# Substitutions in a nanobody against a DUF302 protein

The starting design is a 112-residue nanobody modelled against a mostly helical face of a DUF302 domain-containing protein from Rhodobacterales. Nothing here comes from measurement: every structure and every effect is predicted.

Target sequence: MIRTLATIGAFALSGVAAQAQDAATVPFDGDVEDAAFAVETAIVNQGLVIDFVSHVGEMLTRTGADLGLGPSPVGEGAQIFVFCSAAVSREVMEANPMNVAHCPYGIFVAQIDGETLVGRRVYDDASMAPVNALLEGIIAEATE

Starting design: EVQLVESGGGLVQAGGSLRLSCVASGITFSRYGMAWYRQPPGNERDWVATIGAFEKYYADSVKGRFTVSRDNAKNTLYLQMNSLEPEDTATYYCWDIFLDIWGQGTLVTVSS

Predicted complex (target, then binder):
Amino acid sequence: MIRTLATIGAFALSGVAAQAQDAATVPFDGDVEDAAFAVETAIVNQGLVIDFVSHVGEMLTRTGADLGLGPSPVGEGAQIFVFCSAAVSREVMEANPMNVAHCPYGIFVAQIDGETLVGRRVYDDASMAPVNALLEGIIAEATE
Amino acid sequence: EVQLVESGGGLVQAGGSLRLSCVASGITFSRYGMAWYRQPPGNERDWVATIGAFEKYYADSVKGRFTVSRDNAKNTLYLQMNSLEPEDTATYYCWDIFLDIWGQGTLVTVSS
């Protein structure tokens, strides 16, 4: 009997490759402008206020042209939505006041290697678990 | 009218197990972010476990002994607590991270 070990390996690679050490991403079905709208909508639907939107893709595109560099490595439309949650921030800073260094929080949209991604920073500190869950929930709503 | 209600606390011997439940009423609780906290007598509230949309997170002191889970159809969050130690004695609270609502707590007492 032939052992079909090769078919099992494909599932393991997909699950592991989805999470980097400092960032986690989810593919978005649509272009980066659709992803940005979905993320903005998900944040606002949770009653959160967006403090700032970084147009990092436009900045890299403009500065790359000025310096004679290539196109933005994250796409022209890449954006970072910056916000806080008063309740979550209070909870994590009471657990460890140095968590002030991690506020405000961000969710990014980008196009990397032809794929539209919605992503966030992953916090390894146990006291930041509520922030990890907050960001996961917004991304899950935006990408469903 | 909107509330979270914990249950399943009680007195248990060290090494024993308990399963806590947190039931939402009046609304569907957030499927994406729920947590368990505990407050030992006379001490500050400590984080225990969080269940997110994709990942589960545990305090080092409970990792391998406690398991957080949920049943969205029943609007219920669970905490399975195994290998209980006297240091686990506390009032346990559930928290809906997105709605920012807390339950009133359930007391767990672990005797030596």

Numbering runs sequentially along each chain and follows no antibody scheme. The binder's CDR1 lies by target E141 and E144, while CDR2 gathers hydrogen bonds around target E136. CDR3 covers a largely nonpolar patch that includes target V88, P130 and L134. From the framework, binder Y37 and R45 meet target E91, and binder W47 rests on target A126 and A129.

Each variant is compared with the reference, the best design up to that point. Substitutions always refer to the binder.

## R31Y/T50Q/E55Y

What happens when two charged loop residues become tyrosines and T50 becomes glutamine?

Prediction: The set is computed to be strongly unfavorable. In the reference, binder R31 forms a salt bridge with target E144, binder T50 touches target A129, and the backbone of binder E55 hydrogen-bonds to target E136. The variant cannot be placed reliably, so the missing salt bridge is only one possible cause.

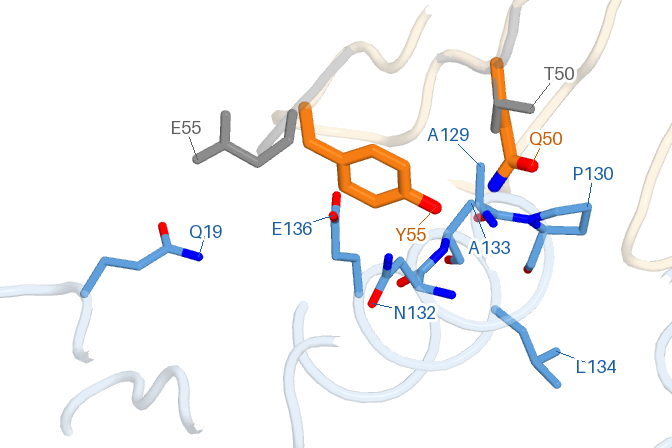
E55Y and T50Q are laid onto the reference pose near target A129, P130 and E136, with old side chains gray, new ones orange and target residues blue. Throughout, dashed lines are the polar contacts of just the one model drawn; the text goes by what most predictions agree on, which may be fewer bonds.

## Y32M/T50F

Suppose CDR1 gives up a ring and CDR2 gains one?

Prediction: Predicted affinity is much lower. Binder Y32 normally lies along target G137, A140 and E141 and hydrogen-bonds to target E144. Methionine lacks its hydroxyl, and phenylalanine may crowd target A129, but there is no dependable pose to check either idea against.

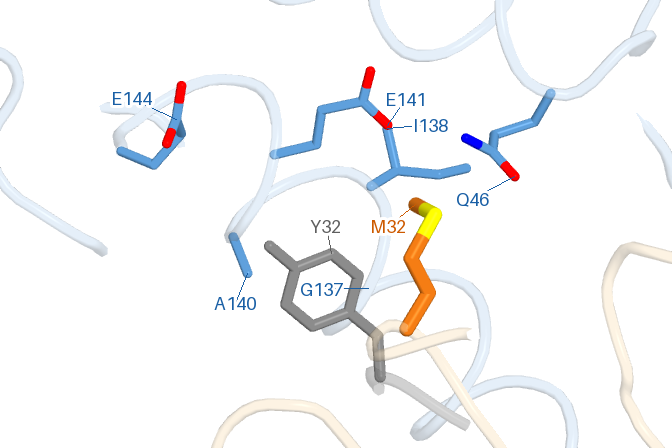
Y32M is shown beside target G137, A140, E141 and E144.

## I97Y

How does tyrosine fare in place of this CDR3 isoleucine?

Prediction: It is heavily disfavored by the calculation. Binder I97 sits against target P130, and this substitution alone leaves the binding mode uncertain. A long, polar-tipped ring probably fits poorly where a compact hydrocarbon sat.

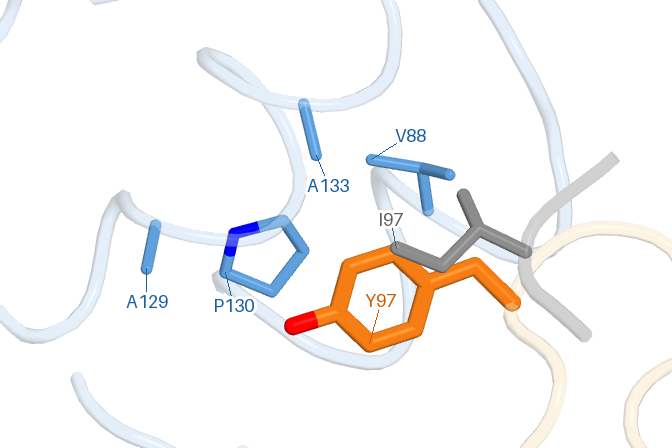
I97Y appears with target V88, A129, P130 and A133.

## W95H/I97K/D100Y

What if CDR3 takes on histidine, lysine and tyrosine together?

Prediction: The predicted effect is strongly negative. Binder W95 had contacted target V88, E91 and P130, whereas histidine holds no lasting contact. Binder K97 forms a salt bridge with target E91, binder Y100 only grazes target A87, and the nanobody shifts. The new charge pair apparently cannot repay the lost packing.

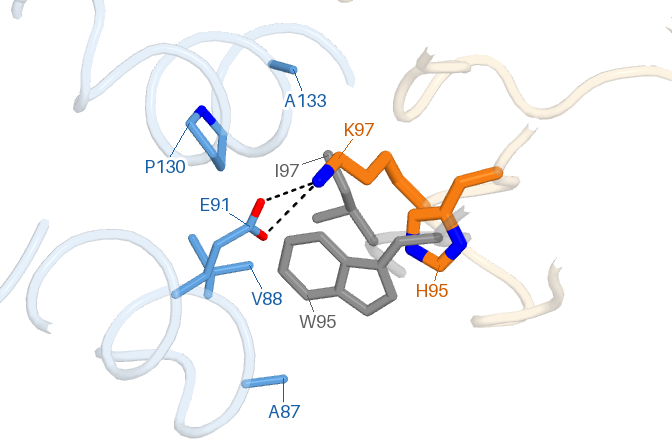
W95H and I97K are shown near target V88, E91 and P130.

## S30K/F54W/D100N

What comes of a lysine in CDR1, a larger ring in CDR2 and an amide in CDR3?

Prediction: The combination is expected to enhance affinity, and it becomes the reference. Binder W54 keeps phenylalanine's contacts with target V26, E136 and A140 and adds target I139. Binder K30 brushes target E141, and binder N100 stays on target A87.

Wider nonpolar coverage and a more positive charge plausibly suit this acidic target, although no single substitution can take the credit. The gain comes even though binder R31 loses its salt bridge and binder Y37 leaves target E91.

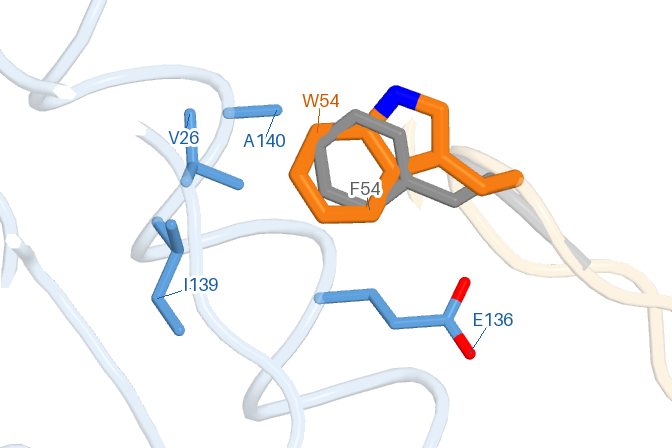
F54W is drawn among target V26, E136, I139 and A140.

## Y57A/F98W/N100Y

What follows from trimming a CDR2 side chain while enlarging two in CDR3?

Prediction: Computed affinity falls sharply. Alanine gives up the tyrosine's contact with target N132 and its hydrogen bond to target E136, while binder W98 loses target L134. Binder Y100 gains a hydrogen bond to target S85, seemingly too little to compensate.

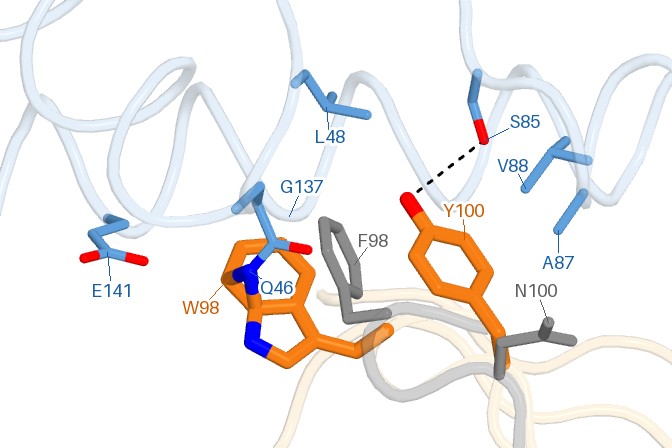
F98W and N100Y appear near target Q46, S85, A87 and G137.

## G33V

What does a side chain do at this CDR1 glycine?

Prediction: Valine is computed to be unfavorable. It rests on target A133, which glycine hardly reached, but binder T50 loses target A129 and binder W102 loses target E91. Added bulk here may unsettle the fit elsewhere.

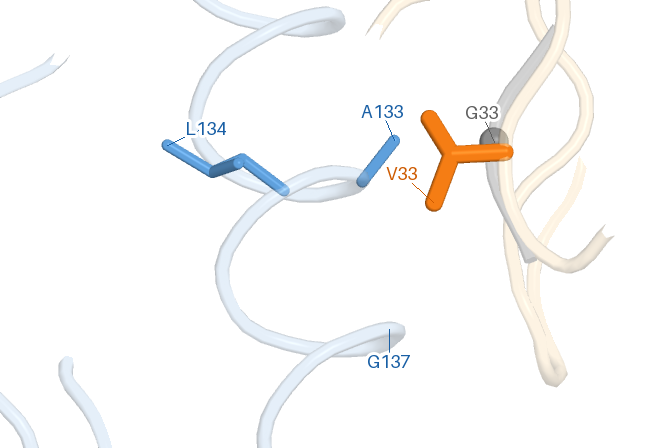
G33V is shown with target A133, L134 and G137.

## T28A/K30R/K56I

How much do three loop positions at the margins of the site matter?

Prediction: Together, these substitutions are expected to reduce affinity. Binder positions 28 and 56 have no stable target contact before or after, and position 30 loses only a glancing one with target E141. The contacts do not explain this result.

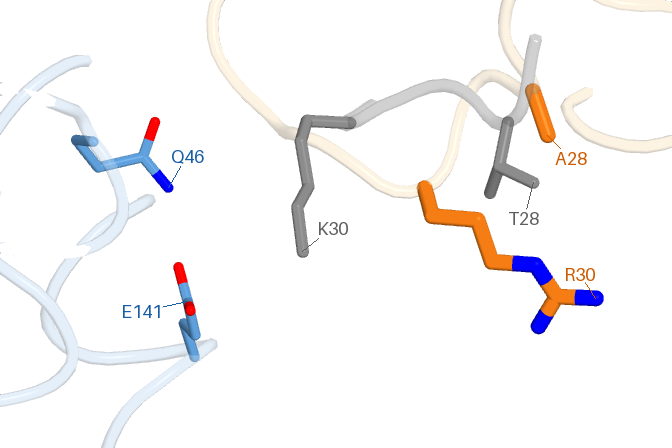
K30R and T28A are drawn with target Q46 and E141.

## I51T/Y57V/I97T

What if two isoleucines become threonines and Y57 becomes valine?

Prediction: The calculation strongly disfavors the variant, and no trustworthy pose emerges. Valine cannot supply the tyrosine's hydrogen bond to target E136, and threonine at binder 97 offers target P130 less nonpolar surface. Binder I51 scarcely meets the target, so any effect there may be internal to the nanobody.

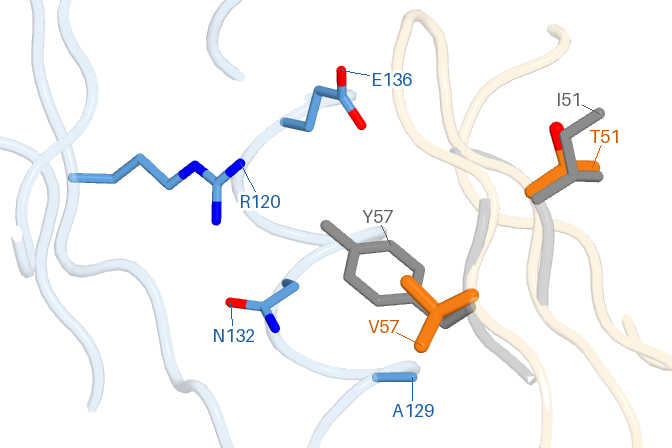
Y57V and I51T appear beside target R120, A129, N132 and E136.

## Y58H/I97H

How do histidines fare in CDR2 and CDR3?

Prediction: Their predicted effect is markedly negative. Binder 58 had only skimmed target A126. At binder 97, contact moves from target P130 to V88, A133 and L134, while binder W95, F98 and W102 all lose some packing. A polar ring may be costly in such nonpolar surroundings.

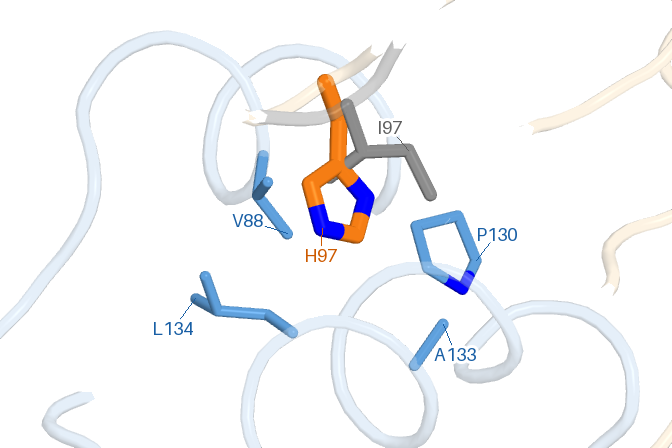
I97H is shown among target V88, P130, A133 and L134.

## Y32F/A53P/W54K

Suppose Y32 loses its hydroxyl while CDR2 receives proline and lysine?

Prediction: Modelled affinity is far lower, and the complex has no reliable arrangement. Phenylalanine cannot hydrogen-bond to target E144, proline may disrupt the backbone bonding to target E136, and lysine removes the ring covering target V26 and I139. Any of these could contribute.

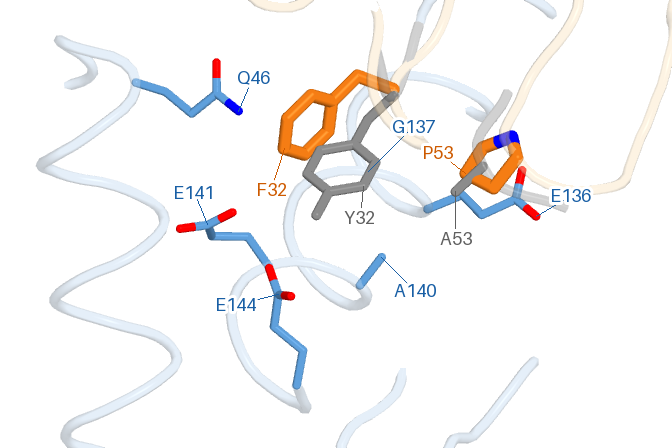
Y32F and A53P are drawn near target E136, A140 and E144.

## Y57N

How does a small amide compare with this CDR2 tyrosine?

Prediction: Asparagine is disfavored by the calculation. The contacts with target A129 and N132 vanish, as does the hydrogen bond to target E136, and binder E55 now has its negative charge close to that glutamate. Asparagine is probably too short to do the tyrosine's work.

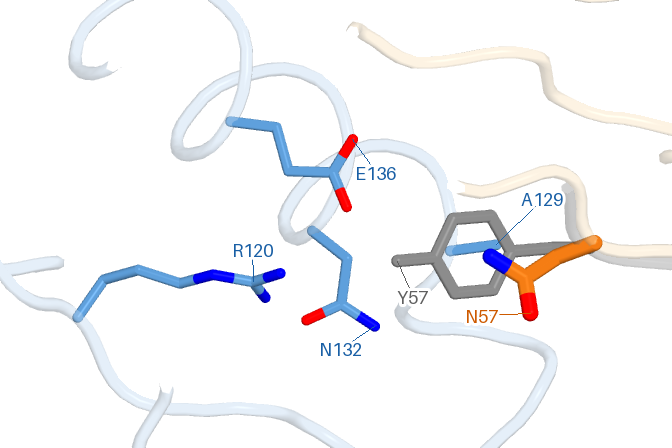
Y57N appears with target R120, A129, N132 and E136.

## N100L

What does leucine do opposite a target alanine?

Prediction: It is expected to reduce affinity greatly. Either side chain touches target A87, but with leucine, binder W95 loses target V88 and P130. Binder Y37 and I97 gain contacts, so the cost may lie in a rearranged CDR3.

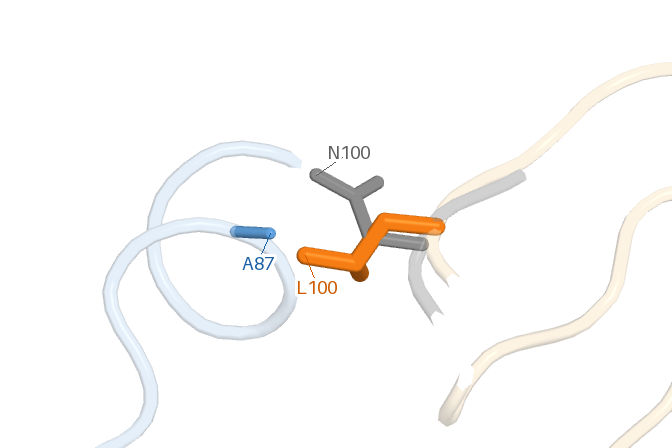
N100L is shown beside target A87.

## Y32H

What happens when one polar ring replaces another in CDR1?

Prediction: The predicted effect is negative. Histidine keeps neither the tyrosine's seat on the target helix nor its hydrogen bond to target E144. Binder F98 also loses target L134 and I138, suggesting that the tyrosine helps position CDR3.

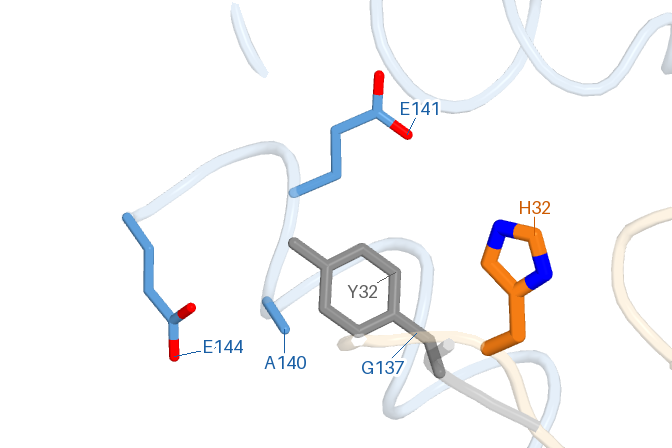
Y32H is drawn with target G137, A140, E141 and E144.

## T50I/A53R

What about isoleucine and arginine in CDR2?

Prediction: The pair is computed to be favorable and is carried into the new reference. Binder I50 touches target P130 as well as A129, although binder W95 and I97 give up that proline. Binder R53 preserves the backbone hydrogen bond to target E136, extends over target A140 and forms a salt bridge with target E144. Both substitutions look chemically well matched, but their contributions cannot be separated.

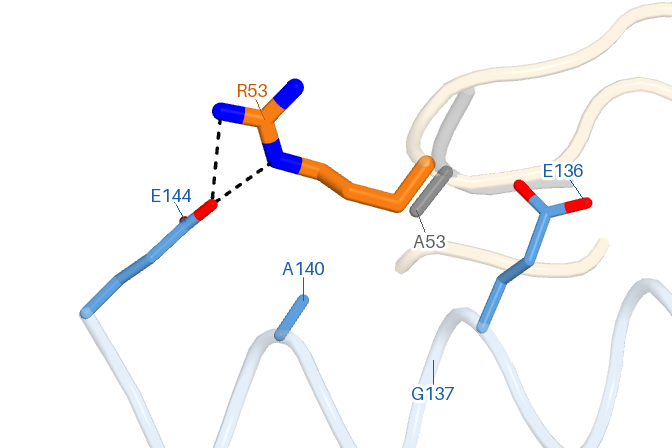
A53R appears alongside target E136, G137, A140 and E144.

## R53H/Y57D/F98V

How does the interface respond to three smaller side chains?

Prediction: Predicted affinity drops steeply. Binder H53 trades the salt bridge with target E144 for a hydrogen bond. Binder D57 loses the bond to target E136 and brings negative charge toward an acidic surface. Binder V98 retains target Q46 but no longer reaches target L134, G137 or I138. These losses may add up.

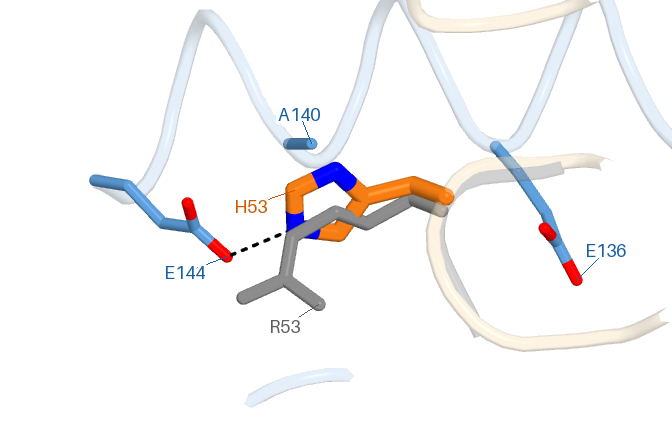
R53H is shown with target E136, A140 and E144.

## R53H/E55P

What if the same histidine is paired with a proline?

Prediction: This is computed to be highly unfavorable, with no convincing placement on the target. In the reference, the backbone at both binder positions hydrogen-bonds to target E136. Proline has no amide hydrogen to donate, which may compound the loss of arginine's charge.

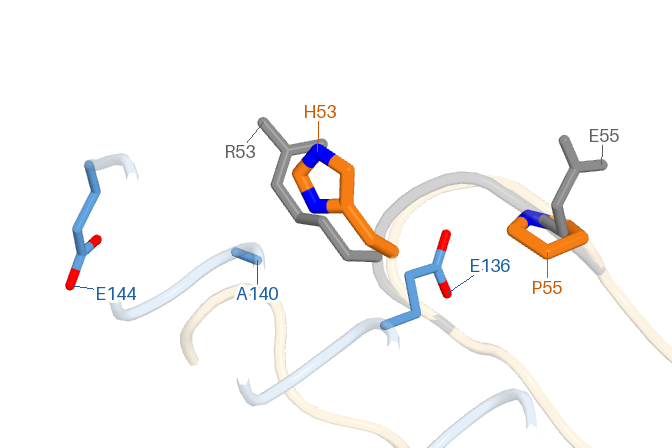
R53H and E55P are drawn near target E136, A140 and E144.

## F98N

What happens when a CDR3 phenylalanine gives way to asparagine?

Prediction: Predicted affinity is higher, making this variant the reference. Binder N98 loses target I138 but stays against target Q46, L134 and G137, adding hydrogen bonds to Q46 and the backbone of L134. Binder R31 also regains its salt bridge with target E144. The amide appears to satisfy polar groups that the ring could only cover.

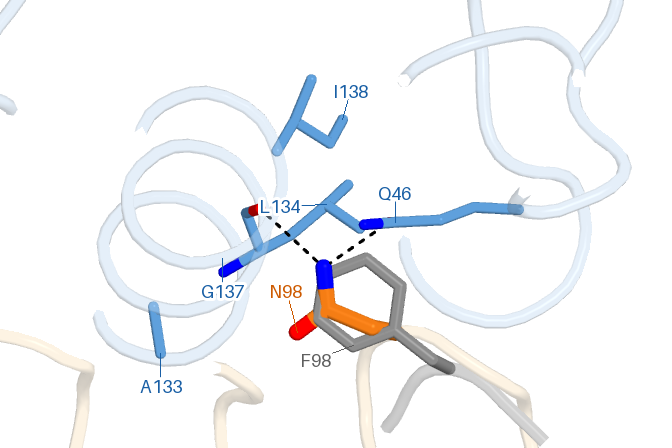
F98N appears among target Q46, L134, G137 and I138.

## What this target wants

The best design carries S30K/T50I/A53R/F54W/F98N/D100N and is strongly favored over the start by the calculation.

Final design: EVQLVESGGGLVQAGGSLRLSCVASGITFKRYGMAWYRQPPGNERDWVAIIGRWEKYYADSVKGRFTVSRDNAKNTLYLQMNSLEPEDTATYYCWDINLNIWGQGTLVTVSS

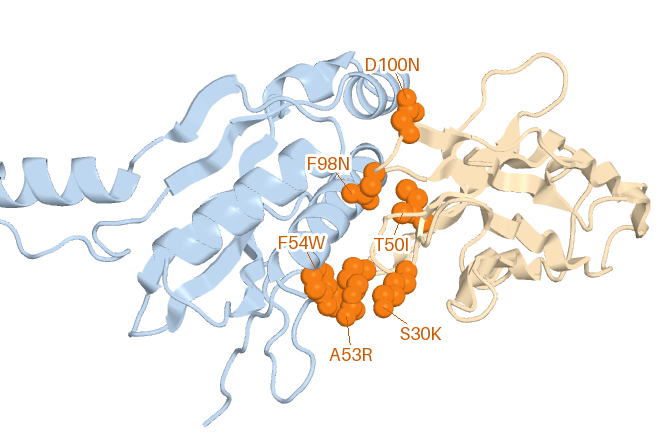
The whole final complex shows the target in pale blue and the binder in pale orange, with side chains that differ from the start as orange spheres.

The predictions favor a binder that answers the target's glutamates. Binder R31 and R53 pair with target E144, and binder R45 with target E91. The backbone of binder 53 to 55 and the side chain of binder Y57 hydrogen-bond to target E136.

Around these polar anchors, they favor fitted nonpolar side chains: binder W54 over target V26 and I139, binder W47 and I50 on target A129 and P130, binder W95 on target V88, and binder I97 by target P130 and L134. Asparagine suits binder 98, the only gain traced to a single substitution, and is accommodated at binder 100.

The predictions argue against shortening binder Y57, putting rings or polar groups at binder 97, and placing valine at 33 or leucine at 100. Proline in the CDR2 stretch that meets target E136 also looks risky, though it appears only alongside other substitutions. Binder Y32 is best kept: it is not among the final design's firm contacts, yet every variant that replaces it is computed to be unfavorable.